# Tuning an antibody Fv against a rubrerythrin domain protein

A helix-borne lysine, met by both chains of the starting antibody, is the landmark of this largely helical, positively charged site. The target is a rubrerythrin diiron-binding domain-containing protein from an Omnitrophica bacterium.

Target sequence: MKYLRKDKFSKPFTASDILNLALEKEKSSYEFYSKIIEQTKNASLLKLLKQLKDAELGHIRAIKALISK

Starting Fv: VH: QVQLVQSGAEVKKPGSSVKVSCKASGGTSSNSEFGWVRQAPGQGLEWVGSVNRNNGKANYARKFQGRVTITADKSSNIAYMELTSLRFEDTAVYYCARNLLYRDSSGRYYYSYALDVWGQGTTVTVSS VL: QSALTQPPSASGSPGQSVTISCTGTYNDSRDGNSISWYQQHAGKVPKLMIFEVSKRPSGVPDRFSGSKSGNTASLTVSGLQAEDEADYYCSSGDDVKDLMVFGGGTKLTVL

Computed backbone of the complex, before any changes:
């Protein structure tokens, strides 16, 4: 890393910054599980992957509701 | 009760732009997501895009990307949809509508993607 | 671009039941719970009849019901009445892409 650590964090994250970062992470996770599900034939693993994908959708909805407030 | 009141009819030439307004009034305005839907004569409903009034984030259907801008003014409770480079095919009634913020039995809120309150519609006619 | 396919028309006699289908390209893991149905009488604004697949807003009679199986959502209108003659549209929301799409619509005729 070329810059001092304080230069990289010259201003604190706002609540909005944190929520938007979290939303992007949850969307990426959702898309990841969607791709893996398409390539998976094992029925037990498919059930688990669908449960994980559904959990990510719940997180996406919760974060979006917080941002809209 | 929340009501959505839209601006009046517009007659425009091809290549020009139109800006339609939608004012929310009545009730408490905790819902901040509003959609725009159009309907050409004799045709079905077509989603154009949406805006979150709190943070100004807009989303557009791929068909309209680059020609539509949807904005909102939180202080006045007005949302706007601007469509540029108008074509004859853009002749339609343009509706604004509220995305229902649903509260489930456990008390959690989420956007249902259900348009529960509709404006009266704004007729835009593109004619040379 | 997601598409929702509806039959262009449906018909039934007073007192009968009619079912209108809405078939999408969405899978079971996508936001399949964001299915809504709208009624539109000629010259009127659309009215929300069903949301979240099967929920009825206040004031919508219980003879309107919704369901989903696989990629197909269904609106059933039982005890068909003359006033039910209208266009019916399904819609789907995508929480990840923040998009909506409507079906092409179904003209319901009461014979």
């Amino acid at each position: 890393m070329k810059y001092l650590r304080k230069d990289k964090f010259s201003k604190p994250f706002t609540a909005s910054d944190i929520l938007n970062l979290a939303l992007e992470k949850e969307k990426s996770s959702y898309e990841f599980y969607s791709k893996i599900i398409e390539q998976t034939k094992n029925a037990s693993l498919l059930k688990l992957l669908k449960q994980l994908k559904d959990a990510e959708l719940g997180h996406i909805r919760a974060i979006k509701a917080l941002i809209s407030k | 009760q929340v009501q959505l009141v839209q601006s009046g009819a517009e007659v425009k030439k091809p290549g020009s732009s139109v800006k339609v307004s939608c004012k929310a009034s009545g009730g408490t305005s905790s819902n901040s997501e509003f959609g725009w839907v159009r309907q050409a004569p004799g045709q079905g409903l077509e989603w154009v895009g949406s805006v979150n009034r709190n943070n100004g984030k807009a989303n557009y259907a791929r068909k309209f990307q680059g020609r539509v801008t949807i904005t909102a003014d939180k202080s006045s409770n007005i949302a706007y949809m601007e469509l540029t480079s108008l074509r004859f095919e853009d002749t339609a009634v343009y509706y604004c509508a509220r995305n229902l913020l649903y509260r489930d039995s456990s008390g959690r809120y989420y956007y249902s993607y259900a348009l529960d309150v509709w404006g009266q519609g704004t007729t835009v006619t593109v004619s040379s | 671009q997601s598409a929702l396919t509806q039959p262009p028309s449906a018909s039934g006699s007073p007192g009968q039941s009619v079912t209108i289908s809405c078939t999408g390209t969405y899978n079971d893991s996508r936001d399949g719970n964001s299915i809504s149905w709208y009624q539109q009488h000629a010259g009127k604004v659309p009215k929300l009849m069903i949301f979240e697949v099967s929920k009825r807003p206040s004031g919508v009679p219980d003879r309107f019901s919704g369901s989903k199986s696989g990629n197909t959502a269904s609106l059933t209108v039982s005890g068909l009445q003359a006033e039910d003659e209208a266009d019916y549209y399904c819609s789907s929301g995508d929480d990840v892409k923040d998009l909506m799409v409507f079906g092409g619509g179904t003209k319901l005729t009461v014979l």

All structures and effects on binding here come from a computer model, not from measurement. Numbering is sequential along each chain rather than following an antibody scheme. Binder residues are marked heavy or light, and unmarked residues belong to the target. Each candidate is built on the running best, initially the starting Fv, and compared with it.

## 1. Heavy N52H and light D98Q

Heavy N52 in CDR-H2 hydrogen-bonds to S68, and light D98 in CDR-L3 forms salt bridges with K27 and K64. What these substitutions do to predicted binding is weaken it, and both are dropped. The model finds no reliable pose. Losing the charge between the lysines is a plausible cause, but neither substitution is tested alone.

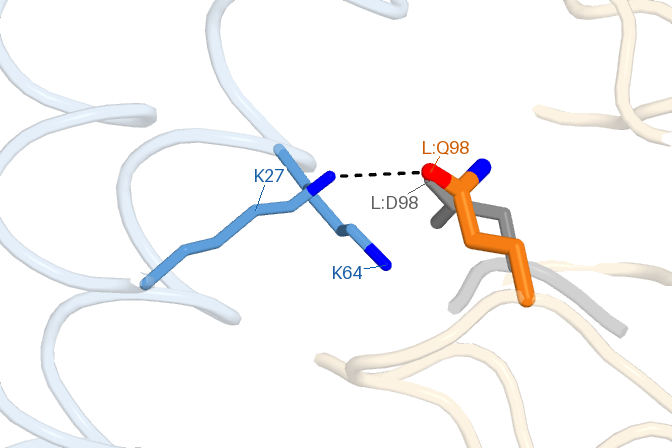
Light D98Q, with the old side chain in gray, the new one in orange, and target K27 and K64 in blue. The close-ups each come from a single predicted structure, whose polar contacts are dashed; the text counts only contacts that most of the models share.

## 2. Heavy N54Q

Heavy N54 in CDR-H2 rests against S68 and hydrogen-bonds to the backbone of S68 and K69. The model flags heavy N54Q as probably indistinguishable from the running best, so asparagine stays. The longer glutamine only grazes I67, S68 and K69, which suggests that the original hydrogen bonds add little.

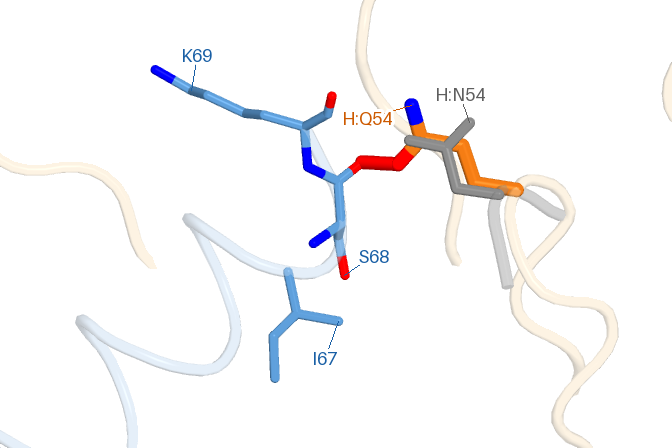
Heavy N54Q beside target I67, S68 and K69.

## 3. Heavy Y110V and light D95F

Heavy Y110 in CDR-H3 lies against R61. Light D95 in CDR-L3 touches L57 and R61, forms salt bridges with R61 and K64, and hydrogen-bonds to K64 through its backbone. The computed binding call for the pair is greatly improved, making this the running best.

Heavy V110 still meets R61, while light F95 lies across L57, I60, R61 and K64. Heavy S32 gains a backbone hydrogen bond with S68, heavy L101 reaches K69, and heavy N54 trades the S68 backbone for that of I67. Hydrogen bonds from heavy Y113 to K64 and light S34 to R61 disappear. The ring may suit the nonpolar patch formed by L57, I60 and the stems of the basic residues, though the credit cannot be divided between the substitutions.

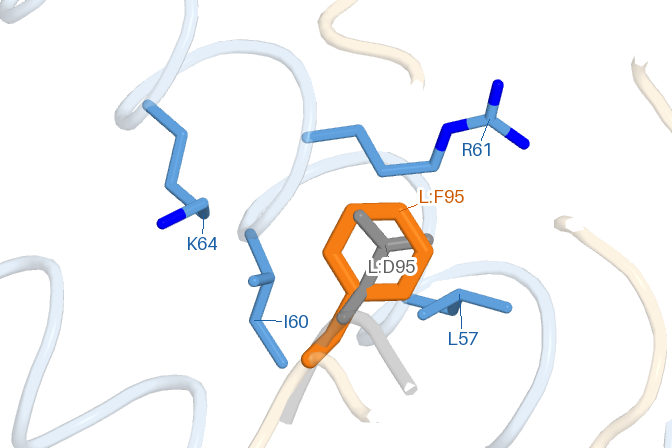
Light D95F with target L57, I60, R61 and K64.

## 4. Light D98Y

Light D98 still pairs with K27 and K64. Modelling light D98Y suggests poorer binding, and aspartate stays. The tyrosine leans on L23 instead, and heavy V110 loses touch with R61. Both neutral replacements tried here appear in poorer candidates, consistent with the lysines favoring a negative charge.

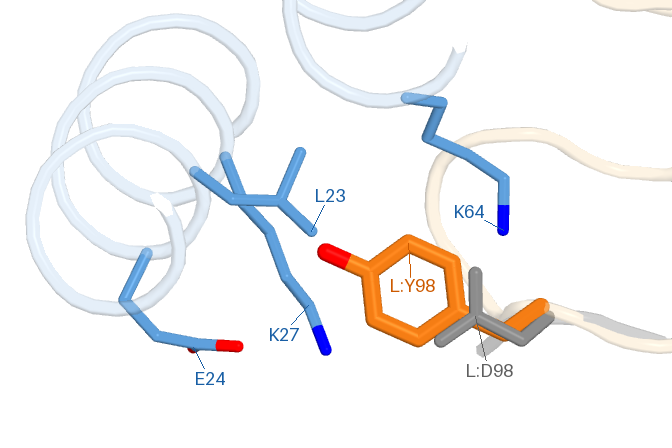
Light D98Y among target L23, E24, K27 and K64.

## 5. Light R30L

Light R30 in CDR-L1 has no consistent contact with the target. Once light R30L is in the sequence, affinity is expected to be higher, and the substitution is carried forward. Leucine makes no lasting contact either, so the contacts do not explain the gain.

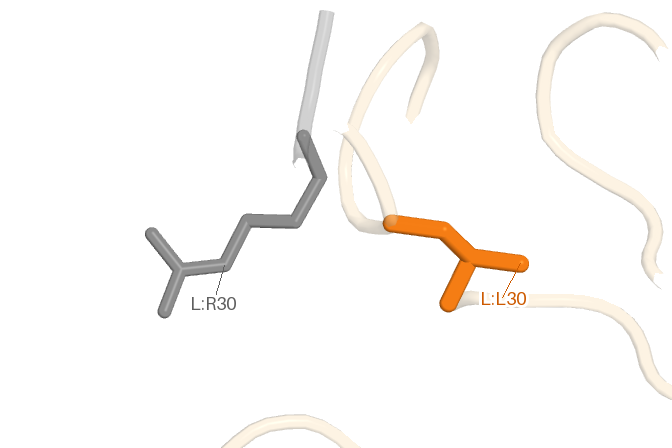
Light R30L, with the old binder laid onto the new pose and no target residue close enough to draw.

## 6. Heavy Y102I

In the running best, heavy Y102 in CDR-H3 hydrogen-bonds to R61. The predicted effect of heavy Y102I is strongly unfavorable for binding, and it is discarded. No dependable pose emerges. Isoleucine lacks both the hydroxyl and the ring, so the cost could lie in loop shape as well as in the bond.

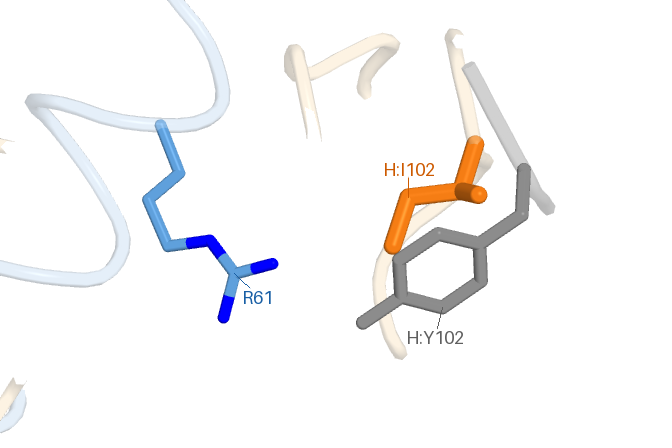
Heavy Y102I near target R61, with the variant laid onto the earlier design's pose.

## 7. Light D31E

Light D31 in CDR-L1 forms a salt bridge with K53. What light D31E does to modelled binding is leave it about as is, so the running best stands. Glutamate keeps the bridge, and heavy Y113 settles against K64. This charge pair seems to tolerate either side-chain length.

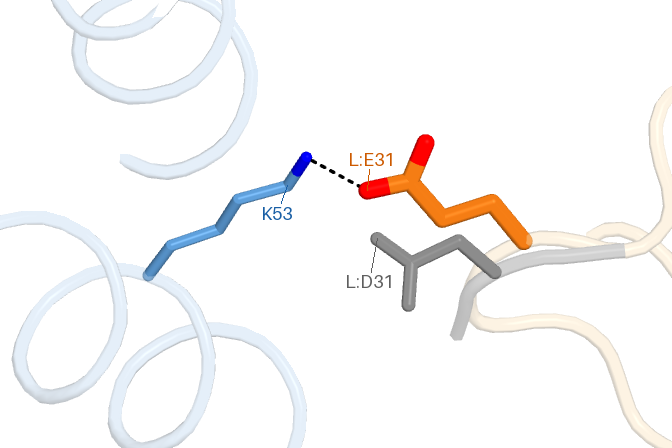
Light D31E beside target K53.

## 8. Heavy E33I

Heavy E33 in CDR-H1 only brushes S68. The prediction flags heavy E33I as probably looser than the running best, and it is not kept. Isoleucine sits against S68, while heavy N52 shifts its hydrogen bond from S68 to the I67 backbone. Heavy L101 loses K69, and heavy Y102 loses its bond to R61. The added packing apparently fails to repay these disruptions or the lost charge.

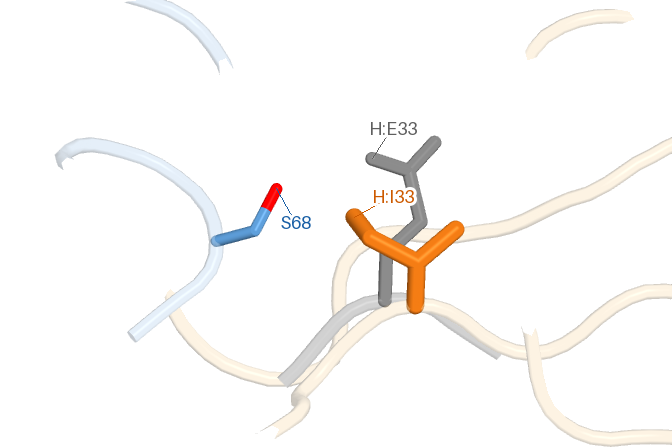
Heavy E33I beside target S68.

## 9. Heavy R53P and light L30R

Neither heavy R53 in CDR-H2 nor light L30 holds a steady contact with the target. For this pair the computed binding call is weakened, so both are dropped.

The restored light R30 forms a salt bridge with E38, but heavy S32 and heavy N52 lose their hydrogen bonds to S68. Proline may distort CDR-H2, and the light substitution undoes an earlier gain, so either could be responsible.

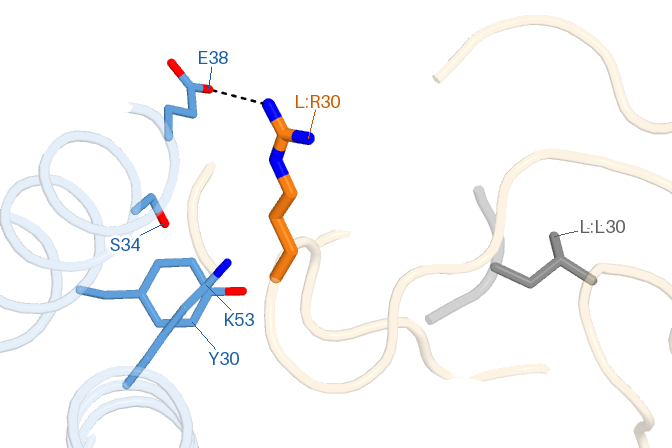
Light L30R with target Y30, S34, E38 and K53, the old binder laid onto the new pose.

## 10. Light G32L

Light G32 in CDR-L1 skims Y30 and L57. Modelling light G32L suggests poorer binding, and glycine stays. Leucine finds no stable partner. Its neighbor, light D31, leaves K53 for L57 and R61, and the hydrogen bonds from heavy N52 to S68 and heavy Y102 to R61 vanish. The loop may need glycine's small size or flexibility.

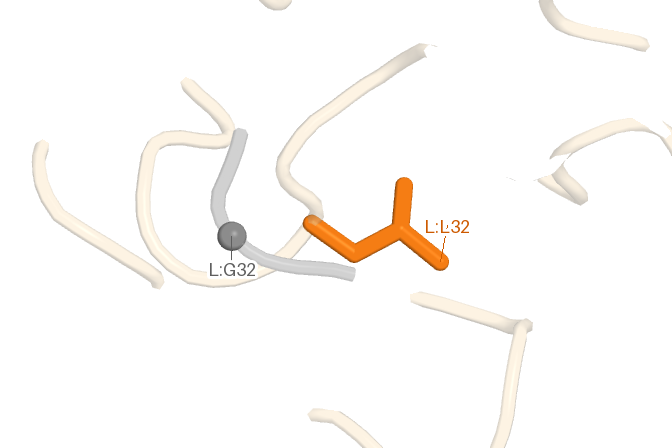
Light G32L, with the old binder laid onto the new pose and no target residue near enough to show.

## 11. Heavy S32Y

Heavy S32 in CDR-H1 hydrogen-bonds to the S68 backbone through both its side chain and its own backbone. With heavy S32Y in the sequence, affinity is expected to be lower, so serine remains. Tyrosine exchanges those bonds for packing against K69, while heavy L101 loses K69 and heavy Y111 loses S68. A small polar residue probably fits this helix end better.

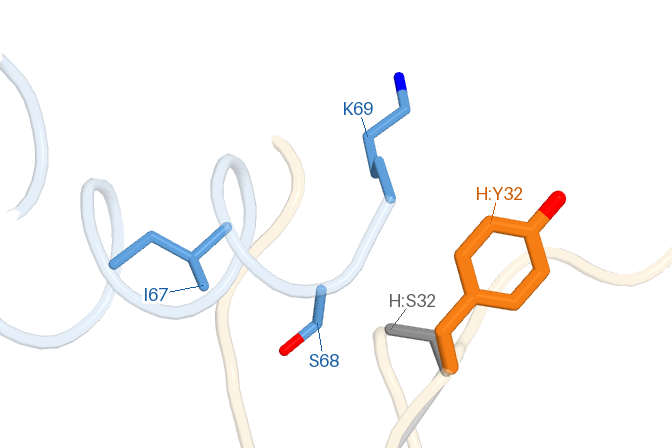
Heavy S32Y with target I67, S68 and K69.

## 12. Heavy Y109E

Heavy Y109 in CDR-H3 rests on K69. The predicted effect of heavy Y109E is roughly neutral for binding, and it is not adopted. Glutamate keeps the packing and adds a salt bridge to K69. Elsewhere, heavy N52 bonds to the I67 backbone, heavy Y102 presses against R61 and heavy R108 meets G58. The cost of stripping water from the charges may cancel these additions.

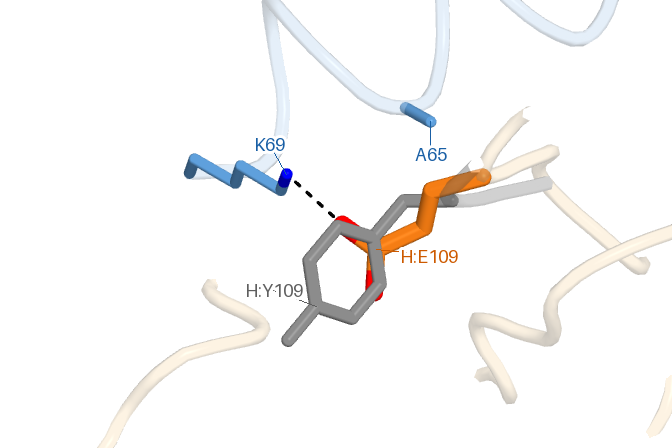
Heavy Y109E near target A65 and K69.

## 13. Heavy Y111R

Heavy Y111 in CDR-H3 lies along R61, K64, A65 and S68, and its backbone hydrogen-bonds to R61. What heavy Y111R does to predicted binding is weaken it sharply, and tyrosine stays. The model cannot place this candidate with confidence. Arginine likely sacrifices broad aromatic packing while bringing positive charge close to R61 and K64.

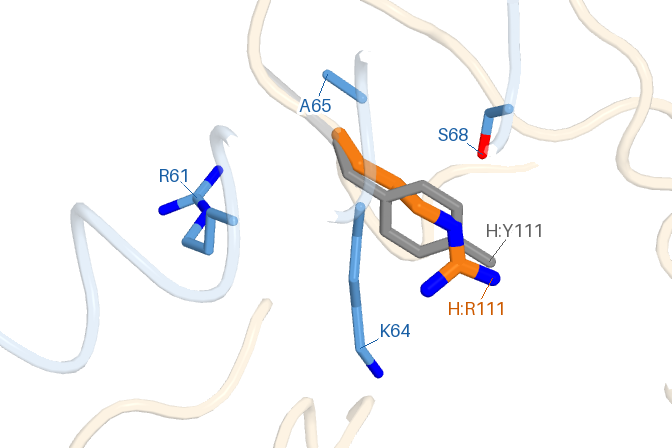
Heavy Y111R with target R61, K64, A65 and S68.

## 14. Heavy S112Y

Heavy S112 in CDR-H3 makes only glancing contact with R61. The model flags heavy S112Y as probably tighter, and this candidate becomes the running best.

Tyrosine also just grazes R61, but heavy E33 gains a salt bridge with K64 and heavy Y113 a hydrogen bond to it. Heavy Y102 and heavy V110 lose their contacts with R61, and light D31 loses its bridge to K53. The benefit looks indirect, perhaps from the loops resettling around K64.

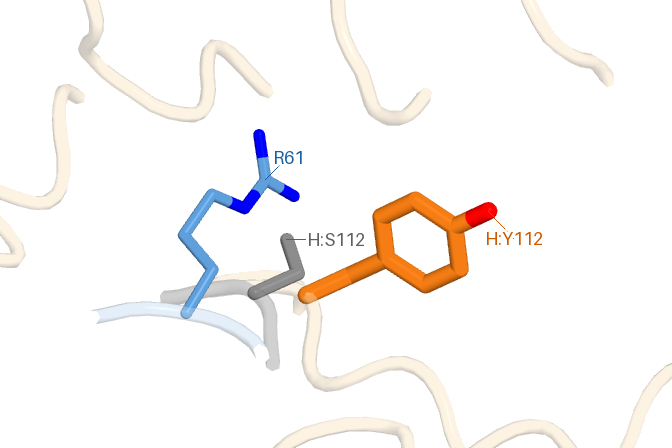
Heavy S112Y beside target R61.

## 15. Heavy Y113L and light G32R

Heavy Y113 in CDR-H3 lies against K64 and hydrogen-bonds to it, while light G32 just reaches L57. The computed binding call is greatly weakened, and neither substitution is kept.

Heavy L113 has no lasting contact, and heavy E33 loses its bridge to K64. Light R32 meets Y30 and pairs with E31, and heavy N55 bonds to N20. The losses around K64 may outweigh these gains, but replacing light G32 is also unfavorable in candidate 10, so both substitutions are suspect.

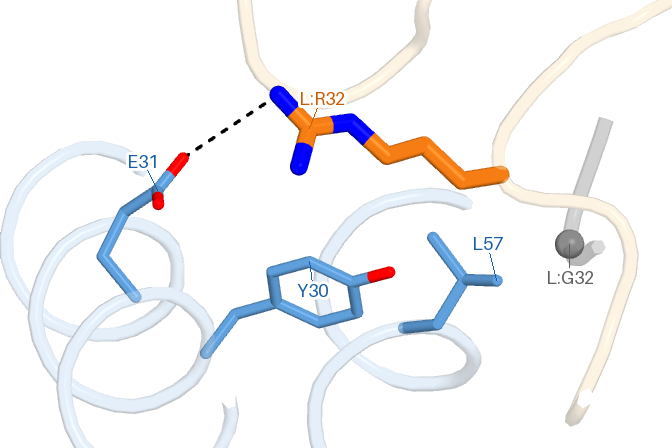
Light G32R with target Y30, E31 and L57.

## The overall best and what the target wants

Candidate 14 is the overall best, carrying heavy Y110V, heavy S112Y, light R30L and light D95F. It is predicted to bind far better than the starting Fv, and its interface is modelled with confidence.

Final Fv: VH: QVQLVQSGAEVKKPGSSVKVSCKASGGTSSNSEFGWVRQAPGQGLEWVGSVNRNNGKANYARKFQGRVTITADKSSNIAYMELTSLRFEDTAVYYCARNLLYRDSSGRYVYYYALDVWGQGTTVTVSS VL: QSALTQPPSASGSPGQSVTISCTGTYNDSLDGNSISWYQQHAGKVPKLMIFEVSKRPSGVPDRFSGSKSGNTASLTVSGLQAEDEADYYCSSGDFVKDLMVFGGGTKLTVL

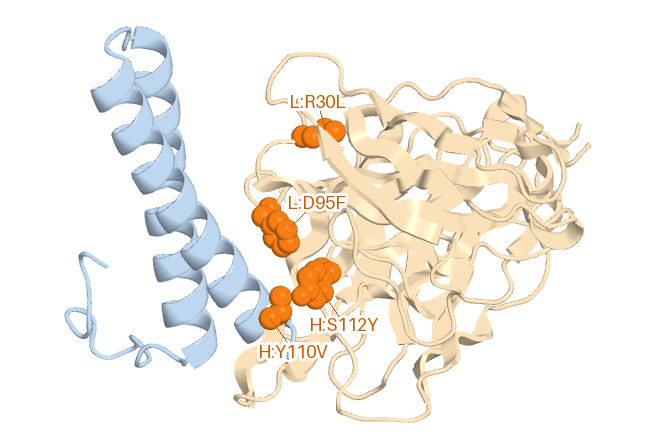
The final complex, with the target in pale blue, the binder in pale orange and side chains that differ from the start as orange spheres.

The predictions favor surrounding K64 with acids and aromatic rings. Light D98 bridges K27 and K64, with heavy E33 as a second acid, while heavy Y111, heavy Y113 and light F95 supply the rings, the last tested only alongside heavy V110. Nearby, light E52 pairs with R61 and light V96 meets K27 and Y30. At the helix end, small polar heavy S32 and heavy N52 bond to S68, and nonpolar heavy L101 covers A65, S68 and K69.

The predictions also favor light L30, light G32, heavy Y102 and heavy Y112, despite little direct contact in the final model. Heavy N54Q, heavy Y109E and light D31E are tolerated. The changes to avoid are neutralizing light D98, making heavy E33 nonpolar, removing the ring of heavy Y102 or heavy Y111, and adding bulk at heavy S32 or light G32. A new salt bridge alone is no assurance of better predicted binding.